Scientist: The site is a helical surface that mixes greasy side chains and glycines with charged and amide groups. A binder has to cover the nonpolar parts without stranding polar groups away from water. The target is a lysozyme inhibitor LprI N-terminal domain-containing protein from Litoreibacter: MKYLPLIAALTATPALAQDTIAQDKVLVLACLETMEAGTTWPQCVELMFQPCVSHEVGTDAHATCLGSVREEWSGTVKTLQDEVIEAVTSEGSSELLDLMGQWTGYVVQKCQDVAVSKPDGAESARLGCEISELAGLSGEFAACLEGRSQAGYCEFRE

The starting minibinder, our first incumbent, has 82 residues: MLSKKELERLINNALDGLPDDRKEDPQDIVDIADMAGLLTAEQKIQLEDAVDKKLPEDATVEEAIEFVRRFLEDPEAVLEED

Predicted structure:
């Protein structure tokens, strides 16, 4: 007695899976780490905006997409900042809070100026500015937590 | 996690970096809190609306900071005020 052979379907994986990728924060942070090895800031910035490249700048869809990316980085900053504050000396956390106040005021002003300079895409320009600053700050906090930062606030307890 | 005193210090330090004319707009204080990672997306919308509707038009910067601080401490209480 014989049974029918099963035909295994062999299909190639589509090369276009990248169109569905959410913000790859691990890849962005890895890019920022390699900047001293010749990777440029614009190369890492391209990765930050990859989720939204299918949308035309100046449209509501583009700004909405950037808003989602911005919220992912804002959450990452909050998580990493809390970890740094718990890991460093009380003097380090006090210094960091002063720096965070100054950094926040600078970024708010800078990104508003960027938006004013681009009236046809002001919201996308503001959000892109905020994304790049939040991702950069996340990279600095990650560097501190991994022992790669020489910043004064990054002095671990004990 | 930031204490109430640390939160006030962060906001005041951020304001020291802004031009005087931007210090007069309460929405800039909301932007500062949001940029510092202190608001969820829903809370940002709620606070923007609450500032527009509940904070007096002649509020000082200090009054706007206190309004935002109270919201961060207890959003529901602030949203239910007259």
């Amino acid at each position: 007695m014989k049974y029918l052979p099963l035909i295994a379907a062999l299909t190639a994986t589509p090369a276009l899976a990248q169109d569905t990728i959410a913000q790859d924060k691990v890849l962005v942070l890895a890019c920022l780490e390699t900047m001293e090895a010749g990777t440029t800031w614009p190369q890492c910035v391209e990765l930050m905006f990859q989720p939204c490249v299918s949308h035309e700048v100046g449209t509501d869809a583009h700004a909405t997409c950037l808003g989602s990316v911005r919220e992912e980085w804002s959450g990452t900053v909050k998580t990493l900042q809390d970890e740094v504050i718990e890991a460093v000396t009380s003097e380090g956390s006090s210094e960091l809070l002063d720096l965070m106040g100054q950094w926040t005021g600078y970024v708010v002003q800078k990104c508003q100026d960027v938006a004013v300079s681009k009236p046809d895409g002001a919201e996308s320009a503001r959000l892109g500015c905020e994304i790049s600053e939040l991702a950069g700050l996340s990279g600095e906090f990650a560097a501190c937590l991994e022992g790669r930062s020489q910043a004064g606030y990054c002095e671990f307890r004990e | 996690m930031l204490s109430k005193k640390e939160l006030e210090r962060l906001i005041n330090n951020a304001l020291d970096g802004l031009p005087d004319d931007r210090k007069e707009d309460p929405q800039d204080i909301v932007d500062i809190a949001d940029m510092a990672g202190l608001l969820t997306a829903e809370q940002k919308i709620q606070l923007e609306d609450a500032v527009d509707k509940k904070l007096p038009e002649d509020a000082t910067v200090e009054e706007a900071i206190e309004f935002v601080r109270r919201f961060l401490e207890d959003p529901e209480a602030v949203l239910e005020e007259d």

Colleague: Every structure and outcome here is a computed prediction, unverified by measurement. At the start, the binder's first helix lies along target Leu97, Asp98, Gly101 and Thr104, while its third helix reaches from target Thr104 across to Arg70.

Scientist: Binder Gly17, in the first helix, has no lasting contact with the target. Where does the G17N candidate land relative to the incumbent?

Colleague: On par, by prediction. Asn17 rests against target Gly105, and binder Arg9 and Asn13 gain contacts, but binder Leu10 leaves target Gly101. These changes may cancel out.

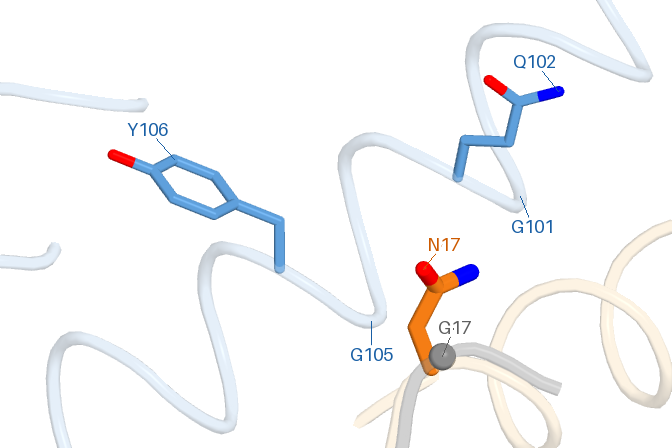
G17N near target Gly101, Gln102 and Gly105, with the old residue gray, the new one orange and the target's residues blue. Here and below, any dashes link polar atoms that lie close in one sampled model; the text goes by what most predictions agree on, which may be fewer bonds.

Scientist: Leu10, in that same binder helix, sits against target Gly101. What would you expect from L10A?

Colleague: Expect weaker binding, probably. The candidate has no reliable placement on the target, so I can only infer that leucine's bulk helps fill the interface or support the helix.

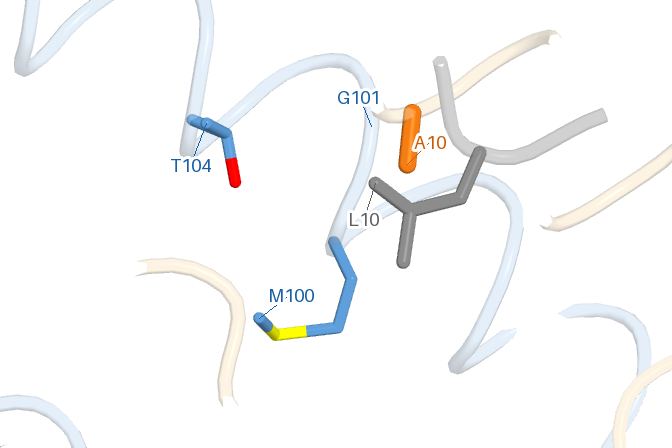
L10A with target Met100, Gly101 and Thr104.

Scientist: I only have budget for swaps that improve binding. Binder Leu18, in a loop, just grazes target Gln109. Does L18E qualify?

Colleague: It doesn't; predicted binding goes down, and the bound arrangement becomes uncertain. A carboxylate may be costly at a spot partly shielded from water.

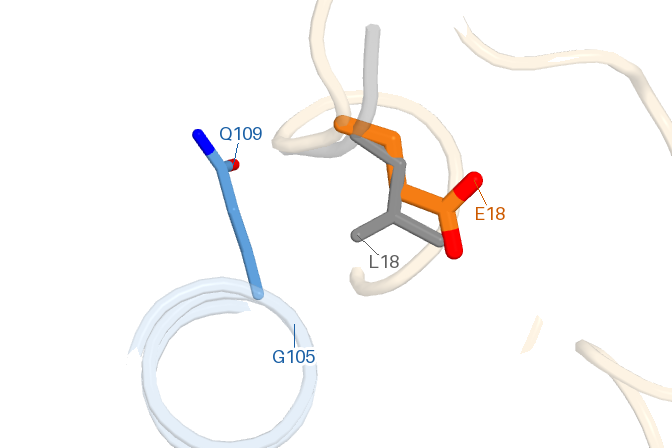
L18E with target Gly105 and Gln109.

Scientist: Arg9, in the binder's first helix, forms a salt bridge with target Asp98. Can I order R9Q without worrying about losing binding?

Colleague: Yes, binding is expected to hold steady. Gln9 makes no persistent target contact, which suggests the bridge is dispensable. Exposed ion pairs often gain little over being hydrated.

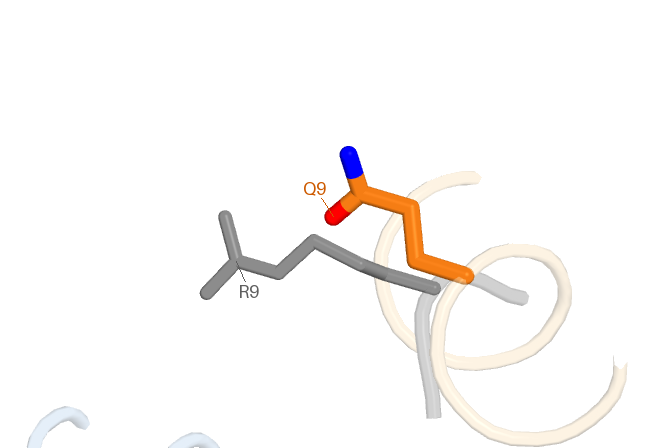
R9Q, with the old binder laid onto the new pose and no target residue near enough to draw.

Scientist: Will R9N, which puts a shorter amide in place of that bridging arginine, let the binder engage the target more strongly?

Colleague: No, about as strongly in the model. Asn9 also finds no regular partner, so both amides point to the charge being optional.

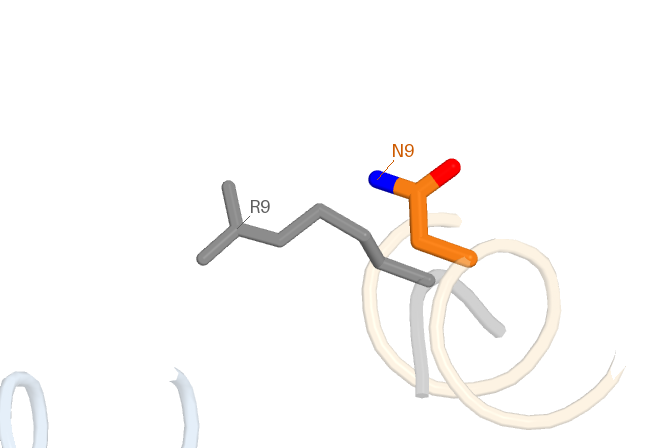
R9N, with the old binder superimposed on the new pose and no target residue within drawing range.

Scientist: Ala36, in the binder's third helix, lightly brushes target Gln81 and Thr104. Is A36T a weaker or stronger partner?

Colleague: Weaker, it appears from the prediction, with no dependable pose. Threonine branches close to the backbone, so it may crowd this spot or suit the helix less well.

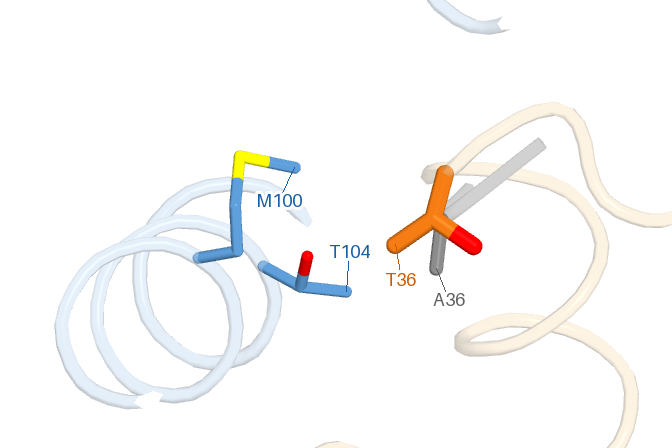
A36T with target Met100 and Thr104.

Scientist: Leu2, in the binder's opening loop, leans on target Leu97. Where does L2H land against the incumbent?

Colleague: Level with it, as computed. His2 only skims target Leu97, so the leucine pairing probably contributes little.

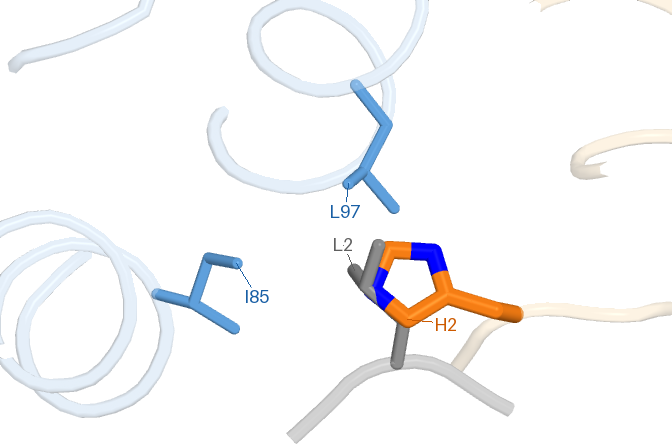
L2H with target Ile85 and Leu97.

Scientist: Next door, binder Met1 makes glancing contact with target Lys78 and Asp82. What would you expect from M1R?

Colleague: Expect roughly unchanged binding. Arginine could in principle pair with target Asp82, but Arg1 settles on no partner, perhaps because the chain end is mobile.

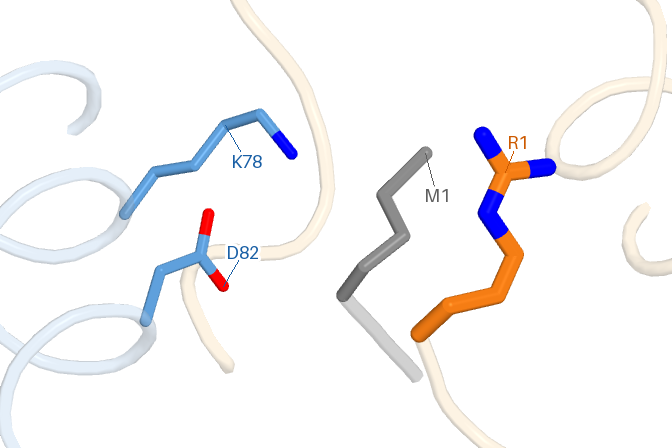
M1R with target Lys78 and Asp82.

Scientist: Asp34, in the binder's third helix, forms a salt bridge with target Arg70 but lies near the like charge of target Glu71. Does D34N earn a place in my budget?

Colleague: It doesn't; predicted binding is flat. Asn34 just brushes target Arg70, Glu71 and Ser74. Removing the charge takes away an attraction and a repulsion, which may balance.

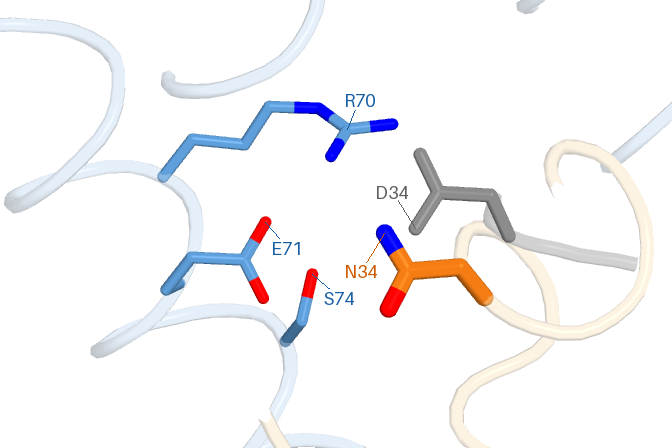
D34N with target Arg70, Glu71 and Ser74.

Scientist: Ala14, in the binder's first helix, nestles against target Thr104. Can I order A14H without risking binding?

Colleague: No, predicted binding drops sharply, and no trustworthy complex emerges. The helices probably approach too closely here to admit a ring in place of a methyl group.

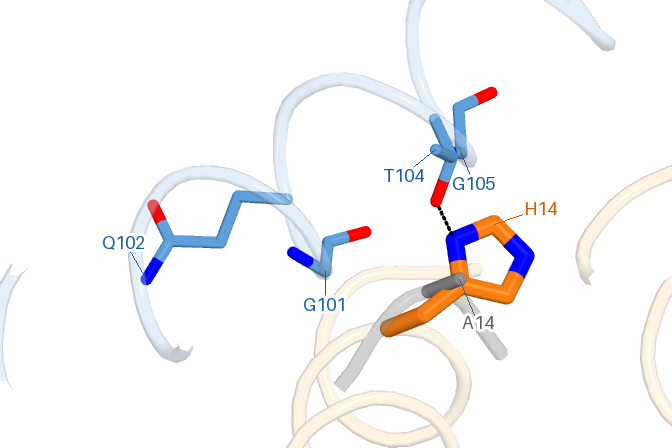
A14H with target Gly101, Thr104 and Gly105.

Scientist: Back to binder Leu18 and its faint contact with target Gln109. Will L18I engage the target more strongly?

Colleague: No, about as strongly, by prediction. Ile18 does lie against target Gly105 and Val108, but without evident benefit. Staying nonpolar may be why it is tolerated where glutamate is not.

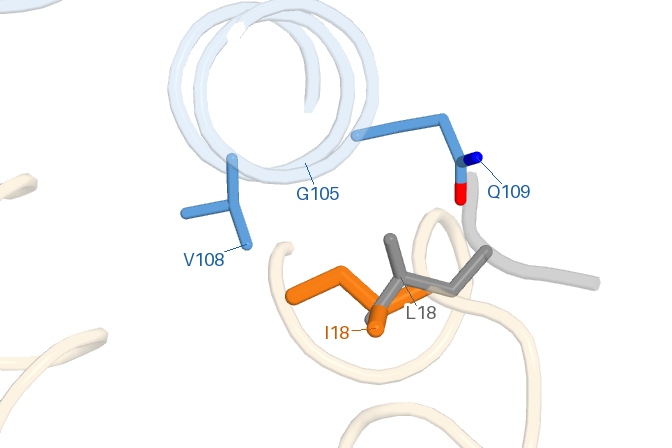
L18I with target Gly105, Val108 and Gln109.

Scientist: Arg22, in the binder's second helix, only just reaches target Gln112. Does R22I make a weaker or stronger partner?

Colleague: Weaker, the model suggests, and its placement is uncertain. So faint a contact hardly explains that. The arginine may offer attraction to nearby target Asp113, or help the binder's own fold.

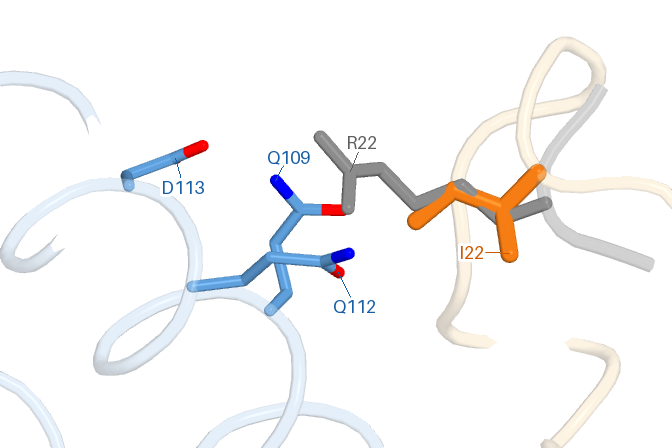
R22I with target Gln109, Gln112 and Asp113.

Scientist: Met35, in the binder's third helix, tucks among target Trp103, Thr104, Val107, Glu130 and Leu134. Where does M35A land?

Colleague: Far below the incumbent in the prediction, with no convincing docked arrangement. Methionine's long, flexible side chain likely anchors the binder in this largely nonpolar pocket, which alanine would leave empty.

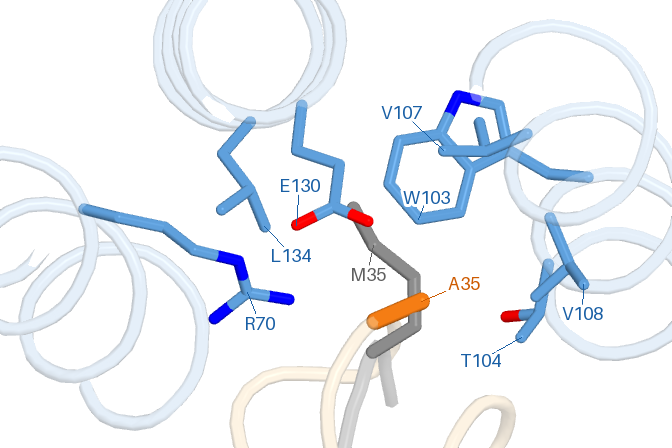
M35A with target Trp103, Thr104, Val107, Glu130 and Leu134.

Scientist: The incumbent is still the starting design, its Leu18 grazing target Gln109. What would you expect from L18F?

Colleague: Expect much stronger binding, probably; this becomes the incumbent. Phe18 covers target Gly105, Val108 and Gln109. Glycine has no side chain, so a broad, flat ring can plausibly cover that patch better than leucine or isoleucine, without glutamate's charge.

Elsewhere, the backbone of binder Gly17 gains a hydrogen bond to target Gln109, binder Asp28 gains one to target Gln112, and binder Arg9 meets target Leu97. Binder Asp34 is no longer close to target Glu71, while binder Leu2 and Leu10 lose their earlier packing. The whole interface seems to resettle.

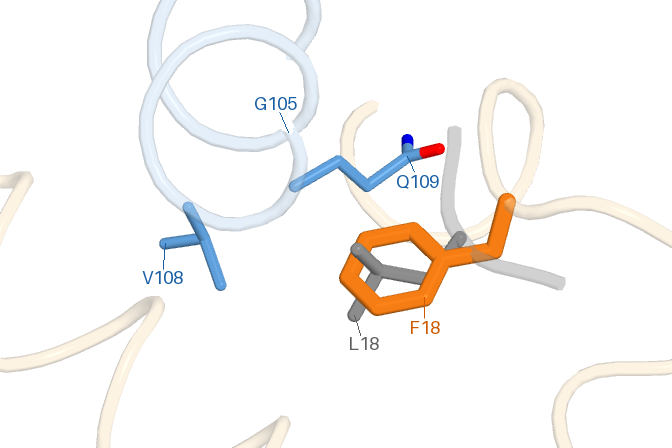
L18F with target Gly105, Val108 and Gln109.

Scientist: With L18F carried forward, binder Gly17 bonds through its backbone to target Gln109. Does G17N qualify for my budget in this setting?

Colleague: It doesn't; computed binding goes down. Asn17 keeps that bond, adds one to the backbone of target Gln102 and rests on target Gly105, so the contacts don't explain the loss. Since the same swap is neutral beside Leu18, glycine's small size or flexibility may matter more beside Phe18.

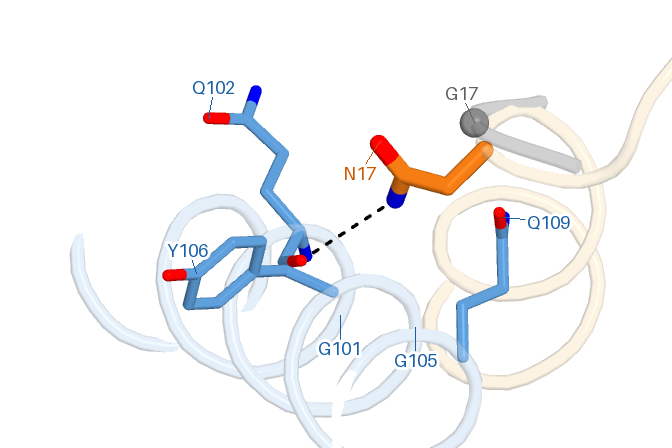
G17N with target Gln102, Gly105 and Gln109.

Scientist: Asp28, in the binder's third helix, has that hydrogen bond to target Gln112. Can I order D28T without fear of losing binding?

Colleague: Yes, binding is predicted to improve, and L18F+D28T becomes the incumbent. Thr28 has no sustained target contact, so the cause is unclear. Removing a negative charge might ease repulsion within this acidic stretch of the binder.

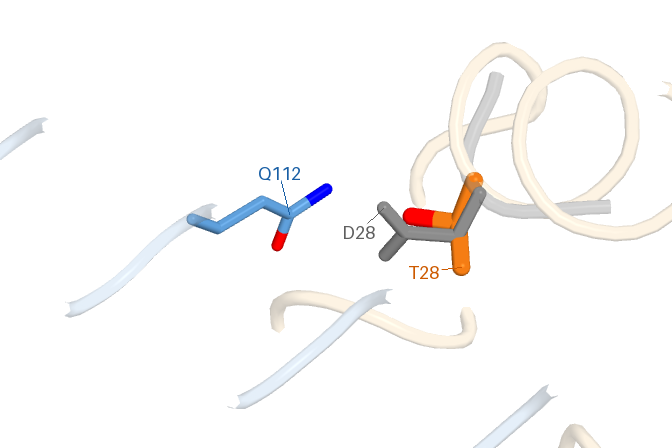
D28T with target Gln112.

Scientist: Binder Ala14 now sits against target Gly101. Will A14Y let the binder engage more strongly?

Colleague: No, far less strongly in the model, which cannot place it with confidence. As with histidine, a ring probably holds the closely fitted helices apart.

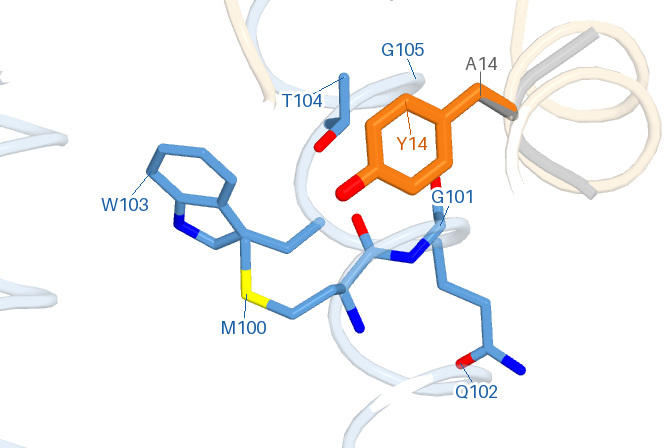
A14Y laid onto the earlier design's pose, with target Gly101, Thr104 and Gly105.

Scientist: Binder Asp34 still pairs with target Arg70. Is the D34I candidate a weaker or stronger partner?

Colleague: Much weaker, by prediction. Ile34 keeps no stable hold on the target. The lost bridge may not be the whole cause, because asparagine is tolerated in the starting design. A branched, greasy group may suit these polar surroundings poorly, or the bridge may count for more in the incumbent.

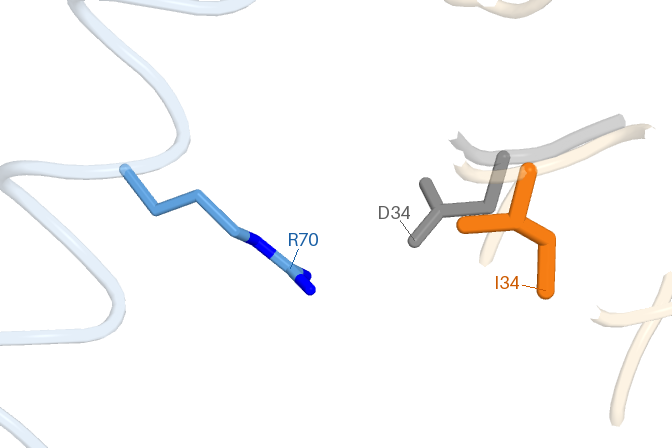
D34I with target Arg70.

Scientist: Which design comes out best overall?

Colleague: L18F+D28T, which is predicted to be far better than the start and has a confidently modelled interface. Its sequence is: MLSKKELERLINNALDGFPDDRKEDPQTIVDIADMAGLLTAEQKIQLEDAVDKKLPEDATVEEAIEFVRRFLEDPEAVLEED

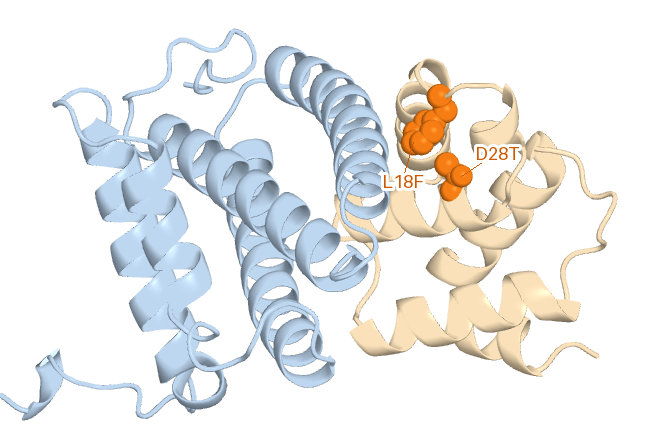
The final complex, with the target pale blue, the binder pale orange and the L18F+D28T side chains as orange spheres.

Scientist: So what does this target want from a binder?

Colleague: The predictions favor two nonpolar anchors. One is binder Met35, reaching among target Trp103, Val107, Leu134 and their neighbors. The other is an aromatic ring at binder position 18, over target Gly105, Val108 and Gln109. Around them, the favored binder keeps leucine's bulk at 10, small alanines at 14 and 36, and Gly17 beside Phe18.

At the polar margins, the predictions favor keeping binder Arg22, which pairs with target Asp113 in the final model, and a polar residue at 34, where aspartate meets target Arg70. They prefer threonine to aspartate at binder position 28, despite the lost hydrogen bond. Binder positions 1, 2 and 9 tolerate the swaps tried.

The changes to avoid in the binder, as modelled, are rings at 14, trimming 10 or 35 to alanine, a negative charge at 18, threonine at 36, and isoleucine at 22 or 34.